Interviewer: Which surface of the target does the binder cover?

Designer: The helical stretch near the N-terminus, along with a neighbouring strand and loops. The target is thiamine diphosphokinase from the Bacteroidota/Chlorobiota group, possibly just one domain of it, and the binder is a helical minibinder of 87 residues.

Interviewer: The target sequence is: MRLSLQRNEIIFLALRQISDMKALIIANGKLPPQRIVRALVREADYIVCADGGANHARRLAITPDIIVGDFDSITTATKRFYKNVPHYPIADQNSTDLEKAIRFCIERKMGEANIIGAFGERLDHTTGSLGCFKKFRGEIVLRFIDKEAVVSLIVKKITMQTTIGEKISLIPLDRCEGVTTKHLKYAVRNGVLELGVQEGTSNVALANSVTVSVKKGTLLLYRFHGLGGRWQV

The starting binder is: MDERNIMARLVLGFNRHRLPERVQERAEELLREGDAERALALMYAHGISPEDFSSPGFLDAVREVNGLLDEGDIEAVRRVLEAALRR

Computed backbone of the complex, before any changes:
Amino acid sequence: MRLSLQRNEIIFLALRQISDMKALIIANGKLPPQRIVRALVREADYIVCADGGANHARRLAITPDIIVGDFDSITTATKRFYKNVPHYPIADQNSTDLEKAIRFCIERKMGEANIIGAFGERLDHTTGSLGCFKKFRGEIVLRFIDKEAVVSLIVKKITMQTTIGEKISLIPLDRCEGVTTKHLKYAVRNGVLELGVQEGTSNVALANSVTVSVKKGTLLLYRFHGLGGRWQV
Amino acid sequence: MDERNIMARLVLGFNRHRLPERVQERAEELLREGDAERALALMYAHGISPEDFSSPGFLDAVREVNGLLDEGDIEAVRRVLEAALRR
Repeated sequence: MRLSLQRNEIIFLALRQISDMKALIIANGKLPPQRIVRALVREADYIVCADGGANHARRLAITPDIIVGDFDSITTATKRFYKNVPHYPIADQNSTDLEKAIRFCIERKMGEANIIGAFGERLDHTTGSLGCFKKFRGEIVLRFIDKEAVVSLIVKKITMQTTIGEKISLIPLDRCEGVTTKHLKYAVRNGVLELGVQEGTSNVALANSVTVSVKKGTLLLYRFHGLGGRWQV
Repeated sequence: MDERNIMARLVLGFNRHRLPERVQERAEELLREGDAERALALMYAHGISPEDFSSPGFLDAVREVNGLLDEGDIEAVRRVLEAALRR
């Protein structure tokens, strides 16, 4: 054996795996319970604060790897505390700090981002945050984790380990066609889910494995914390 | 220990002073698990650039390791890698 890898081959090896990197984005809204936050920090390969999310990080003794945004929500004390953390200013008035943070993760070619603090301040910000599933579809895998649930996008098909009785909601952001479920109490069989017509709220797992598929549309999966959920509260 | 793991350990050893302690510890864990490609990806995501693989000190370490590998002295290779990780 001999070390023969060239500079470009080392970069190629790194780039092959960067799609497995998991970012944690801390935004300025309400956080999930501290137990969940600590687990997400432990799992994170890269920690991004979206502007005022740095105030949360300071309060929780979390050191971010970068702070992104226009810096109008960060307190002076937090700026001073993190003076040695890179600051990536983005003055774009047409995007939210959360969107800026997600685009940063996409630029760094990260495959996944867990997002906390995206909800709970204003309803219009909450709606805009959920719109990120459509905006960044196919560019990065997003999961929003709040006080009550984990929210993710169903891309064609998901099979998940569940606990019998686990609460699950299927929320269409548009007209979702070809929706098929297995082992949910309120089954859908090649059906349509559409906001304001028929939604999949308050469903229940009947087995330890649940499958959901969708042929067309933006279908969100809500997995509630507690019994059977990923995060017990 | 394969070529990718040896290279990744050299990259970490020569650049660890530029990485947060949490990132250093995670890179070491990945390398112990044999996941050199993920360790390289982690360091790259944290700003270890291609220019950092061209320094005279790094290239000297690569040549030293190759000499030891040609001699079949795997224990000496291990000692060089450990010294790089200690700075």

What kind of evidence is there for their interaction?

Designer: All the structures and binding changes here are computed, not measured in a lab. The prediction cannot place the starting binder on the target with confidence, so it offers no dependable contacts. Each step makes substitutions in the working design, meaning the best binder so far, and is compared with it.

Interviewer: Estimate whether A45R+V65I improves, impairs or maintains binding.

Designer: It likely impairs predicted binding. A small alanine in binder helix 3 becomes a long, charged arginine, and a valine in helix 5 grows slightly. Neither version has a reliable placement, so contacts cannot explain the loss. The starting sequence remains the working design.

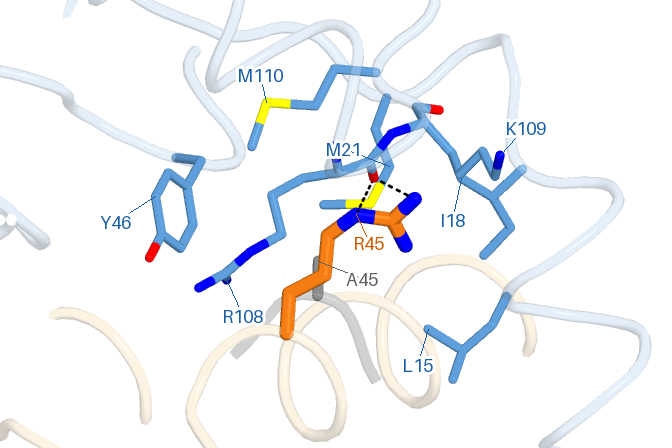
Binder substitution A45R is shown with target M21, Y46, R108 and M110, with the old side chain gray, the new one orange and target residues blue. Only one of the repeated predictions is pictured each time, with dashes for its possible hydrogen bonds; the description keeps to bonds found in a majority of the models.

Interviewer: Which direction does affinity for the target move with M1V+N66W?

Designer: Downward, in the prediction. The binder's first residue shortens, while a polar asparagine in helix 5 becomes a bulky tryptophan. The binding geometry stays uncertain, and I cannot tell which substitution is responsible. Neither is kept.

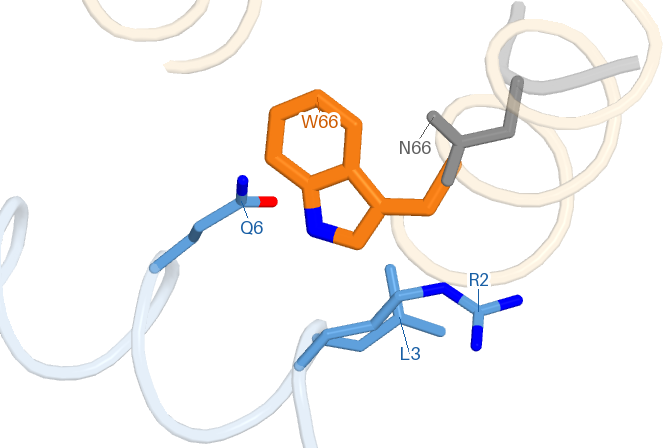
Binder substitution N66W is shown with target R2, L3 and Q6.

Interviewer: Can you tell me whether R22N improves or worsens binding?

Designer: It is predicted to worsen it. Binder helix 2 trades a long, positive side chain for a short, neutral amide. Charge or reach may matter here, though there are no trustworthy contacts to support that inference. The arginine stays.

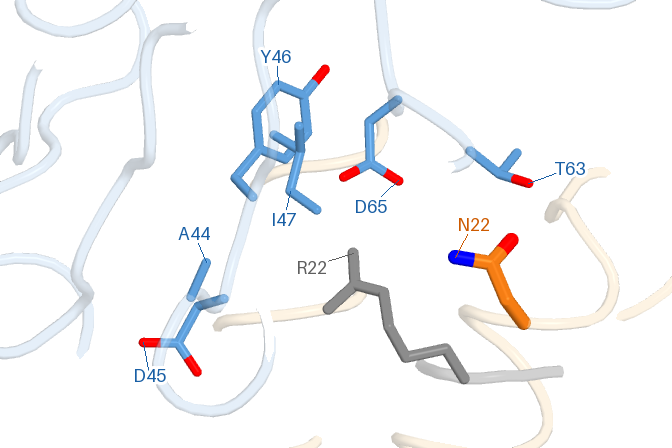
Binder substitution R22N appears with target A44, D45, I47 and D65.

Interviewer: Does A45R on its own weaken the interaction?

Designer: Yes, it weakens the modelled interaction, so this substitution is unfavorable even without V65I. Binder position 45 may tolerate a positive charge poorly, but the complex is too uncertain to show why. Alanine is retained.

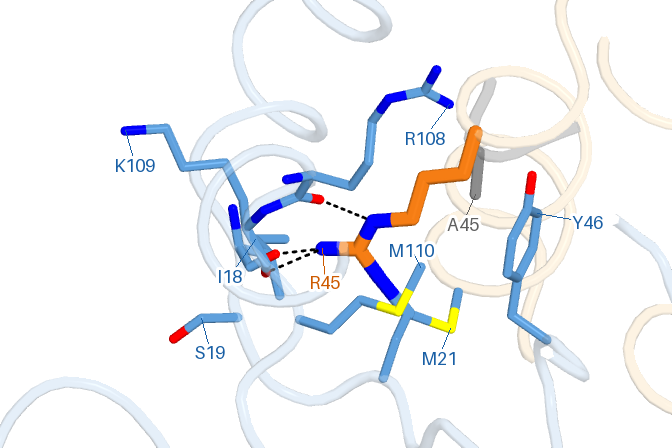
Binder substitution A45R appears with target I18, M21, Y46 and R108.

Interviewer: What is your estimate for R22F: improved, impaired or maintained binding?

Designer: Likely impaired, by the prediction. Phenylalanine supplies bulk in binder helix 2 but no charge or side-chain hydrogen bonds. The placement is still unresolved, but since both an amide and an aromatic ring do worse, I infer that neither polarity nor size alone replaces arginine.

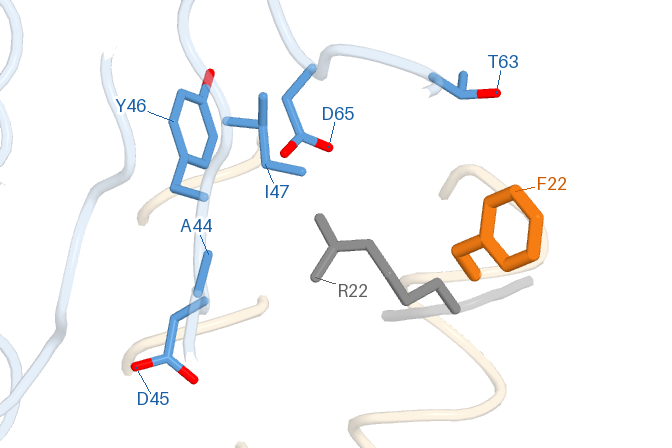
Binder substitution R22F is drawn with target A44, Y46, I47 and D65.

Interviewer: Which way does affinity move with E51L+D70F?

Designer: Computed affinity moves downward. Acidic residues in binder helices 4 and 5 both become hydrophobic. That can be costly if the new side chains remain exposed to water, though without a settled complex this is conjecture. The pair is dropped.

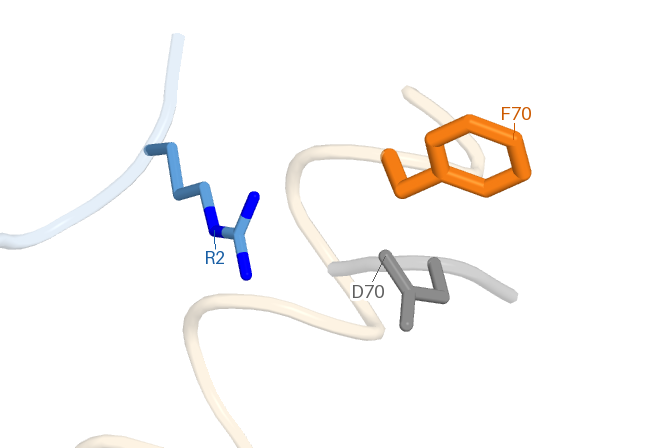
Binder substitution D70F is drawn with target R2.

Interviewer: Does R38N improve or worsen binding to the target?

Designer: It worsens predicted binding. Binder helix 3 loses a positive charge and gains a residue that generally favors helices less. Either could matter, and no reliable contacts distinguish them. The working design is unchanged.

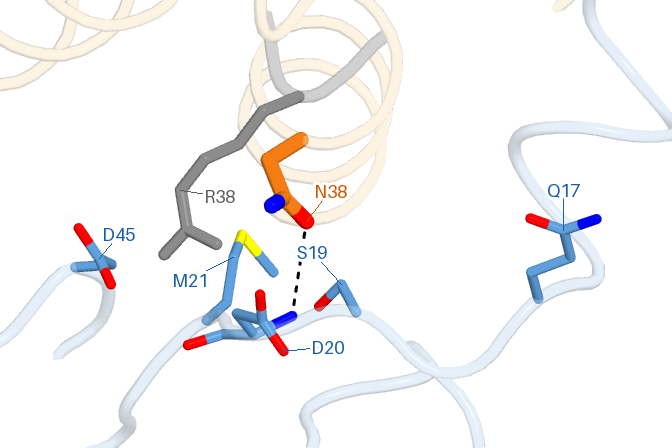
Binder substitution R38N is shown with target Q17, D20 and M21.

Interviewer: Does L40R+E51S weaken the interaction?

Designer: Yes, it is expected to. A hydrophobic leucine in binder helix 3 becomes charged, and a glutamate in helix 4 becomes a small serine. Arginine might disturb nonpolar packing, but its effect is not isolated and the binder's position remains unclear. Both are set aside.

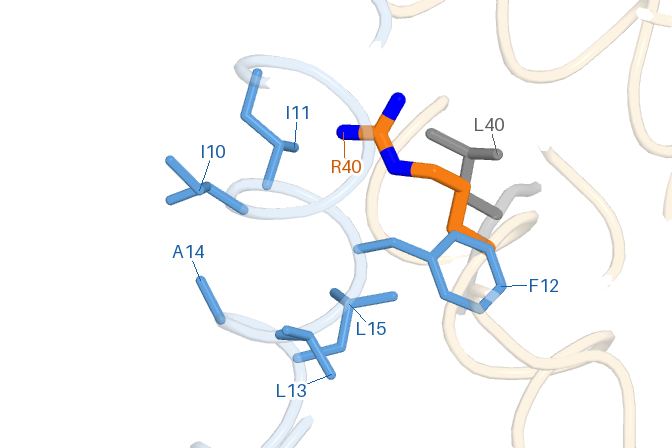
Binder substitution L40R is shown with target I10, I11, L13 and A14.

Interviewer: Estimate what H46N+N66F does to binding.

Designer: It likely impairs modelled binding. The binder loses a histidine ring in helix 3 and gains a phenyl ring in helix 5. An aromatic residue at binder position 66 again accompanies a loss, but again with another substitution and no dependable contacts, so I cannot blame it alone.

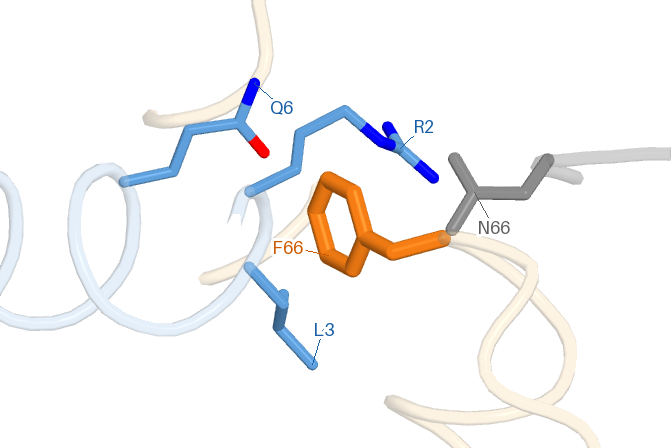
Binder substitution N66F appears with target R2, L3 and Q6.

Interviewer: In which direction does A41L move affinity?

Designer: Downward, as computed. Leucine keeps this site in binder helix 3 nonpolar while adding volume, which suggests that room may be limited. The geometry is too uncertain to establish a clash. Alanine stays.

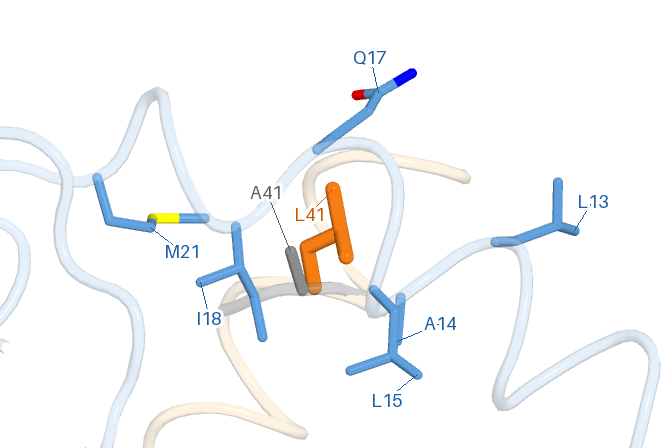
Binder substitution A41L appears with target A14, Q17, I18 and M21.

Interviewer: Can you tell me whether L40V+S54R improves or worsens binding?

Designer: Neither; the prediction looks neutral. A hydrophobic side chain in binder helix 3 shrinks, and helix 4 gains a positive charge. With no firm placement, I cannot say whether both are harmless or their effects cancel. The starting sequence is still the working design.

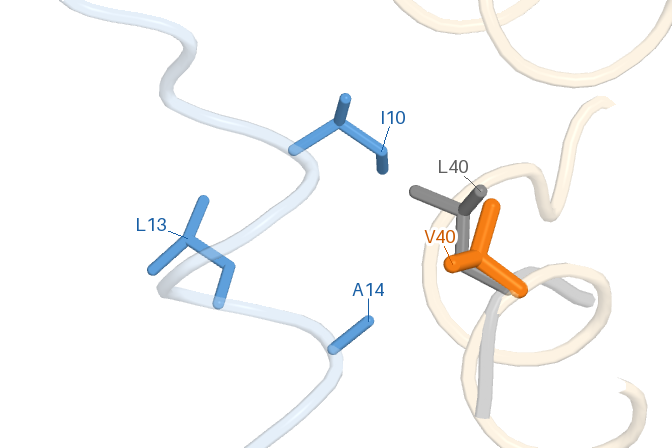
Binder substitution L40V is drawn with target I10, L13 and A14.

Interviewer: Does L30Y+E37I weaken the interaction between binder and target?

Designer: No, the predicted interaction tightens, and the binder now takes a defined position. Its Y30, in helix 2, hydrogen bonds to target D45, which a leucine side chain cannot do. Its I37, in helix 3, rests against target I10, L13, A14 and Q17. That largely nonpolar helical face plausibly suits isoleucine better than a charged glutamate. Either substitution or both could drive the gain, and both enter the working design.

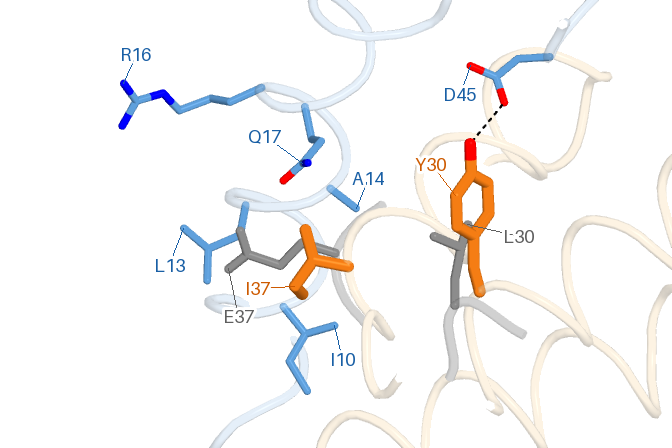
Binder substitutions L30Y+E37I are drawn with target I10, L13, A14, Q17 and D45.

Interviewer: Estimate whether R22E+Y30D improves, impairs or maintains binding.

Designer: It likely impairs it, with a large predicted loss. In the working design, binder R22 forms a salt bridge with target D65, hydrogen bonds to the backbone of target A44 and lies against target I47. Binder Y30 has its hydrogen bond to target D45. The variant can no longer be placed reliably. It puts negative charges in helix 2 where the binder faces those aspartates, so repulsion is a reasonable inference. Neither substitution is kept.

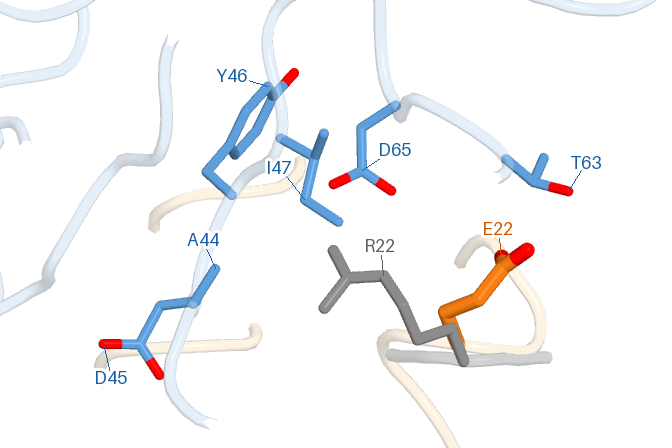
Binder substitution R22E is shown with target A44, D45, I47 and D65, with the variant overlaid on the earlier design's pose.

Interviewer: Which direction does affinity move with V62Q?

Designer: Nowhere much; predicted affinity stays put. Binder V62, in helix 5, sits against target L3 and S4, whereas glutamine only grazes target S4 and R7. Elsewhere, binder M7 loses its packing with target L3, and binder A41 with target M21. Those losses don't explain the neutral outcome, though they suggest some tolerance. Valine is retained.

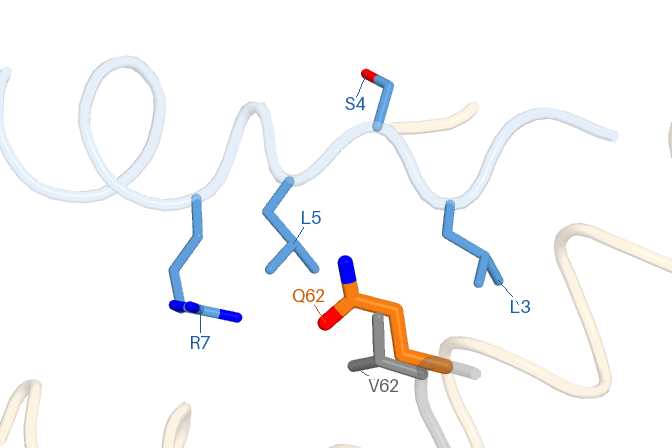
Binder substitution V62Q appears with target L3, S4 and R7.

Interviewer: Is binding better or worse with P20L+R22M?

Designer: Far worse, in the prediction. Binder P20, in a loop, only brushes target D65, but its rigidity may help shape that loop. Methionine is long like arginine, yet cannot reproduce the salt bridge to target D65 or donate the hydrogen bond to target A44. The complex becomes uncertain again. This fits the other losses at binder position 22, although P20L may contribute. The working design stands.

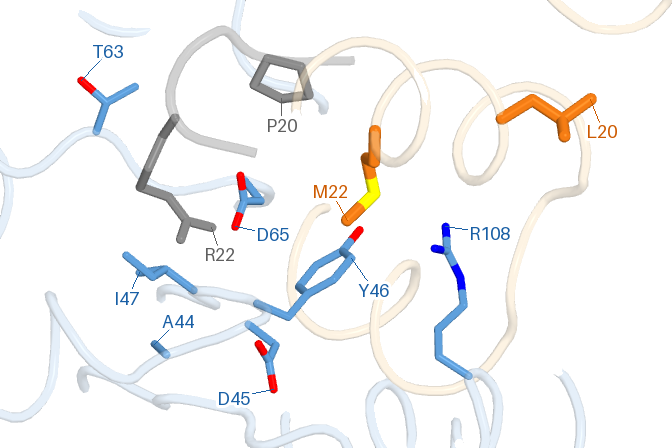
Binder substitutions P20L+R22M appear with target A44, I47 and D65, with the variant overlaid on the earlier design's pose.

Interviewer: Does A45L weaken the interaction?

Designer: No, the modelled interaction tightens greatly. The alanine in binder helix 3 scarcely reaches target M21, Y46 and R108. Leucine nestles against those residues and target D45 and M110, with a backbone hydrogen bond to target R108. It probably fills space that alanine leaves open. Arginine's loss at this position, in the starting background, suggests that the extra bulk needs to be nonpolar.

Other contacts shift too. Binder R38 gains packing with target Q17, and binder Y44 with target I11. Binder E3 loses a hydrogen bond to target Q6, while binder M7 and A41 lose packing with target R7 and I18, respectively. A45L is carried forward.

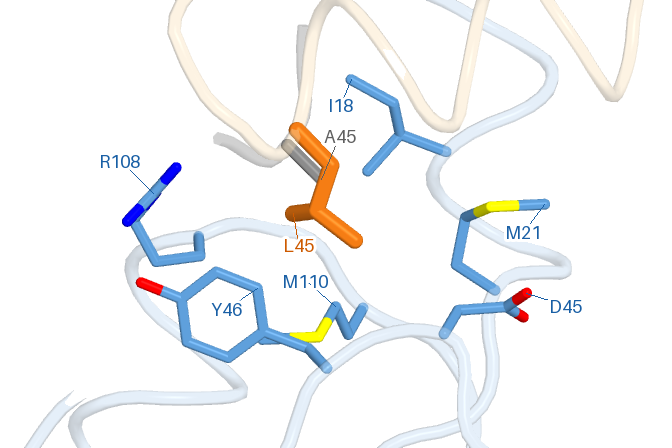
Binder substitution A45L is drawn with target M21, D45, Y46, R108 and M110.

Interviewer: What is your estimate for D2M?

Designer: It likely maintains predicted binding. Binder D2, in the N-terminal loop, makes only glancing contact with target M1, and methionine finds no consistent partner. A hydrophobic side chain presumably adds little with nothing to rest against. The aspartate stays.

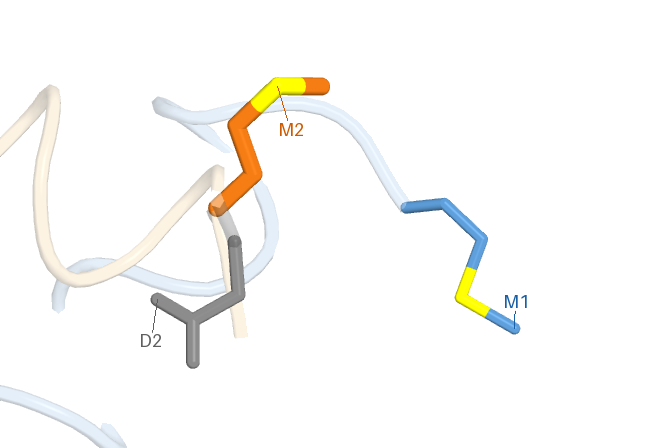
Binder substitution D2M is shown with target M1.

Interviewer: Which way does affinity move with L40V+Y44F?

Designer: Upward, according to the prediction. Both sit in binder helix 3. Where leucine only skims target I10 and A14, valine fits against them. Phenylalanine keeps tyrosine's contacts with target I11, A14 and L15, and shedding the hydroxyl may suit that nonpolar patch. Binder M7 regains packing with target R7, while binder L45 loses it with target D45, and binder N66 with target R2. L40V also appears in an earlier neutral pair, but with a different partner and background, so Y44F cannot take sole credit. Both are kept.

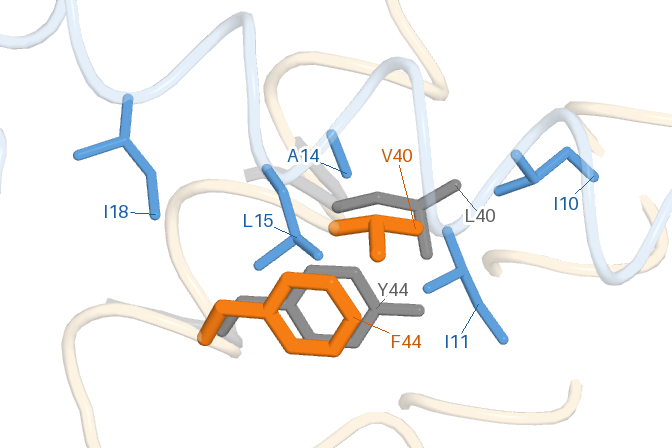
Binder substitutions L40V+Y44F are shown with target I10, I11, A14 and L15.

Interviewer: Which design comes out best overall?

Designer: The one carrying L30Y+E37I+L40V+Y44F+A45L. Its predicted binding is far better than the starting binder's, and its interface is modelled with confidence. Its sequence is: MDERNIMARLVLGFNRHRLPERVQERAEEYLREGDAIRAVALMFLHGISPEDFSSPGFLDAVREVNGLLDEGDIEAVRRVLEAALRR

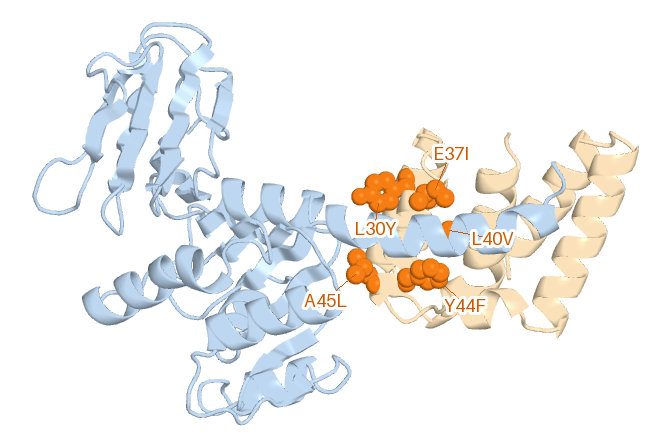
The whole final complex shows the target in pale blue and the binder in pale orange, with side chains that differ from the start as orange spheres.

Interviewer: What does this target want from a binder?

Designer: The predictions favor a nonpolar face on binder helix 3. Its I37, V40 and F44 cover the target helix around I10, I11, A14 and L15, while its L45 reaches target M21 and M110. That leucine is the one gain traced to a single substitution. Size seems to matter site by site, since alanine is preferred over leucine at binder position 41.

Beside that face, they favor positive charges and hydrogen bond donors on binder helix 2: R22 for target D65, and R26 and Y30 for target D45. Binder M7, V62, V65 and N66 also gather around target L3, although position 62 tolerates glutamine. Some roles, including those of binder R26 and M7, rest on modelled contacts alone.

The predictions argue against replacing binder R22, or putting asparagine at binder position 38 or arginine at 45. Paired substitutions also caution against acids facing the target's aspartates, arginine at binder position 40 and aromatic rings at 66. Overall, they favor well-fitted hydrophobic side chains along the target helix, with arginine and tyrosine meeting the acidic patch next to it.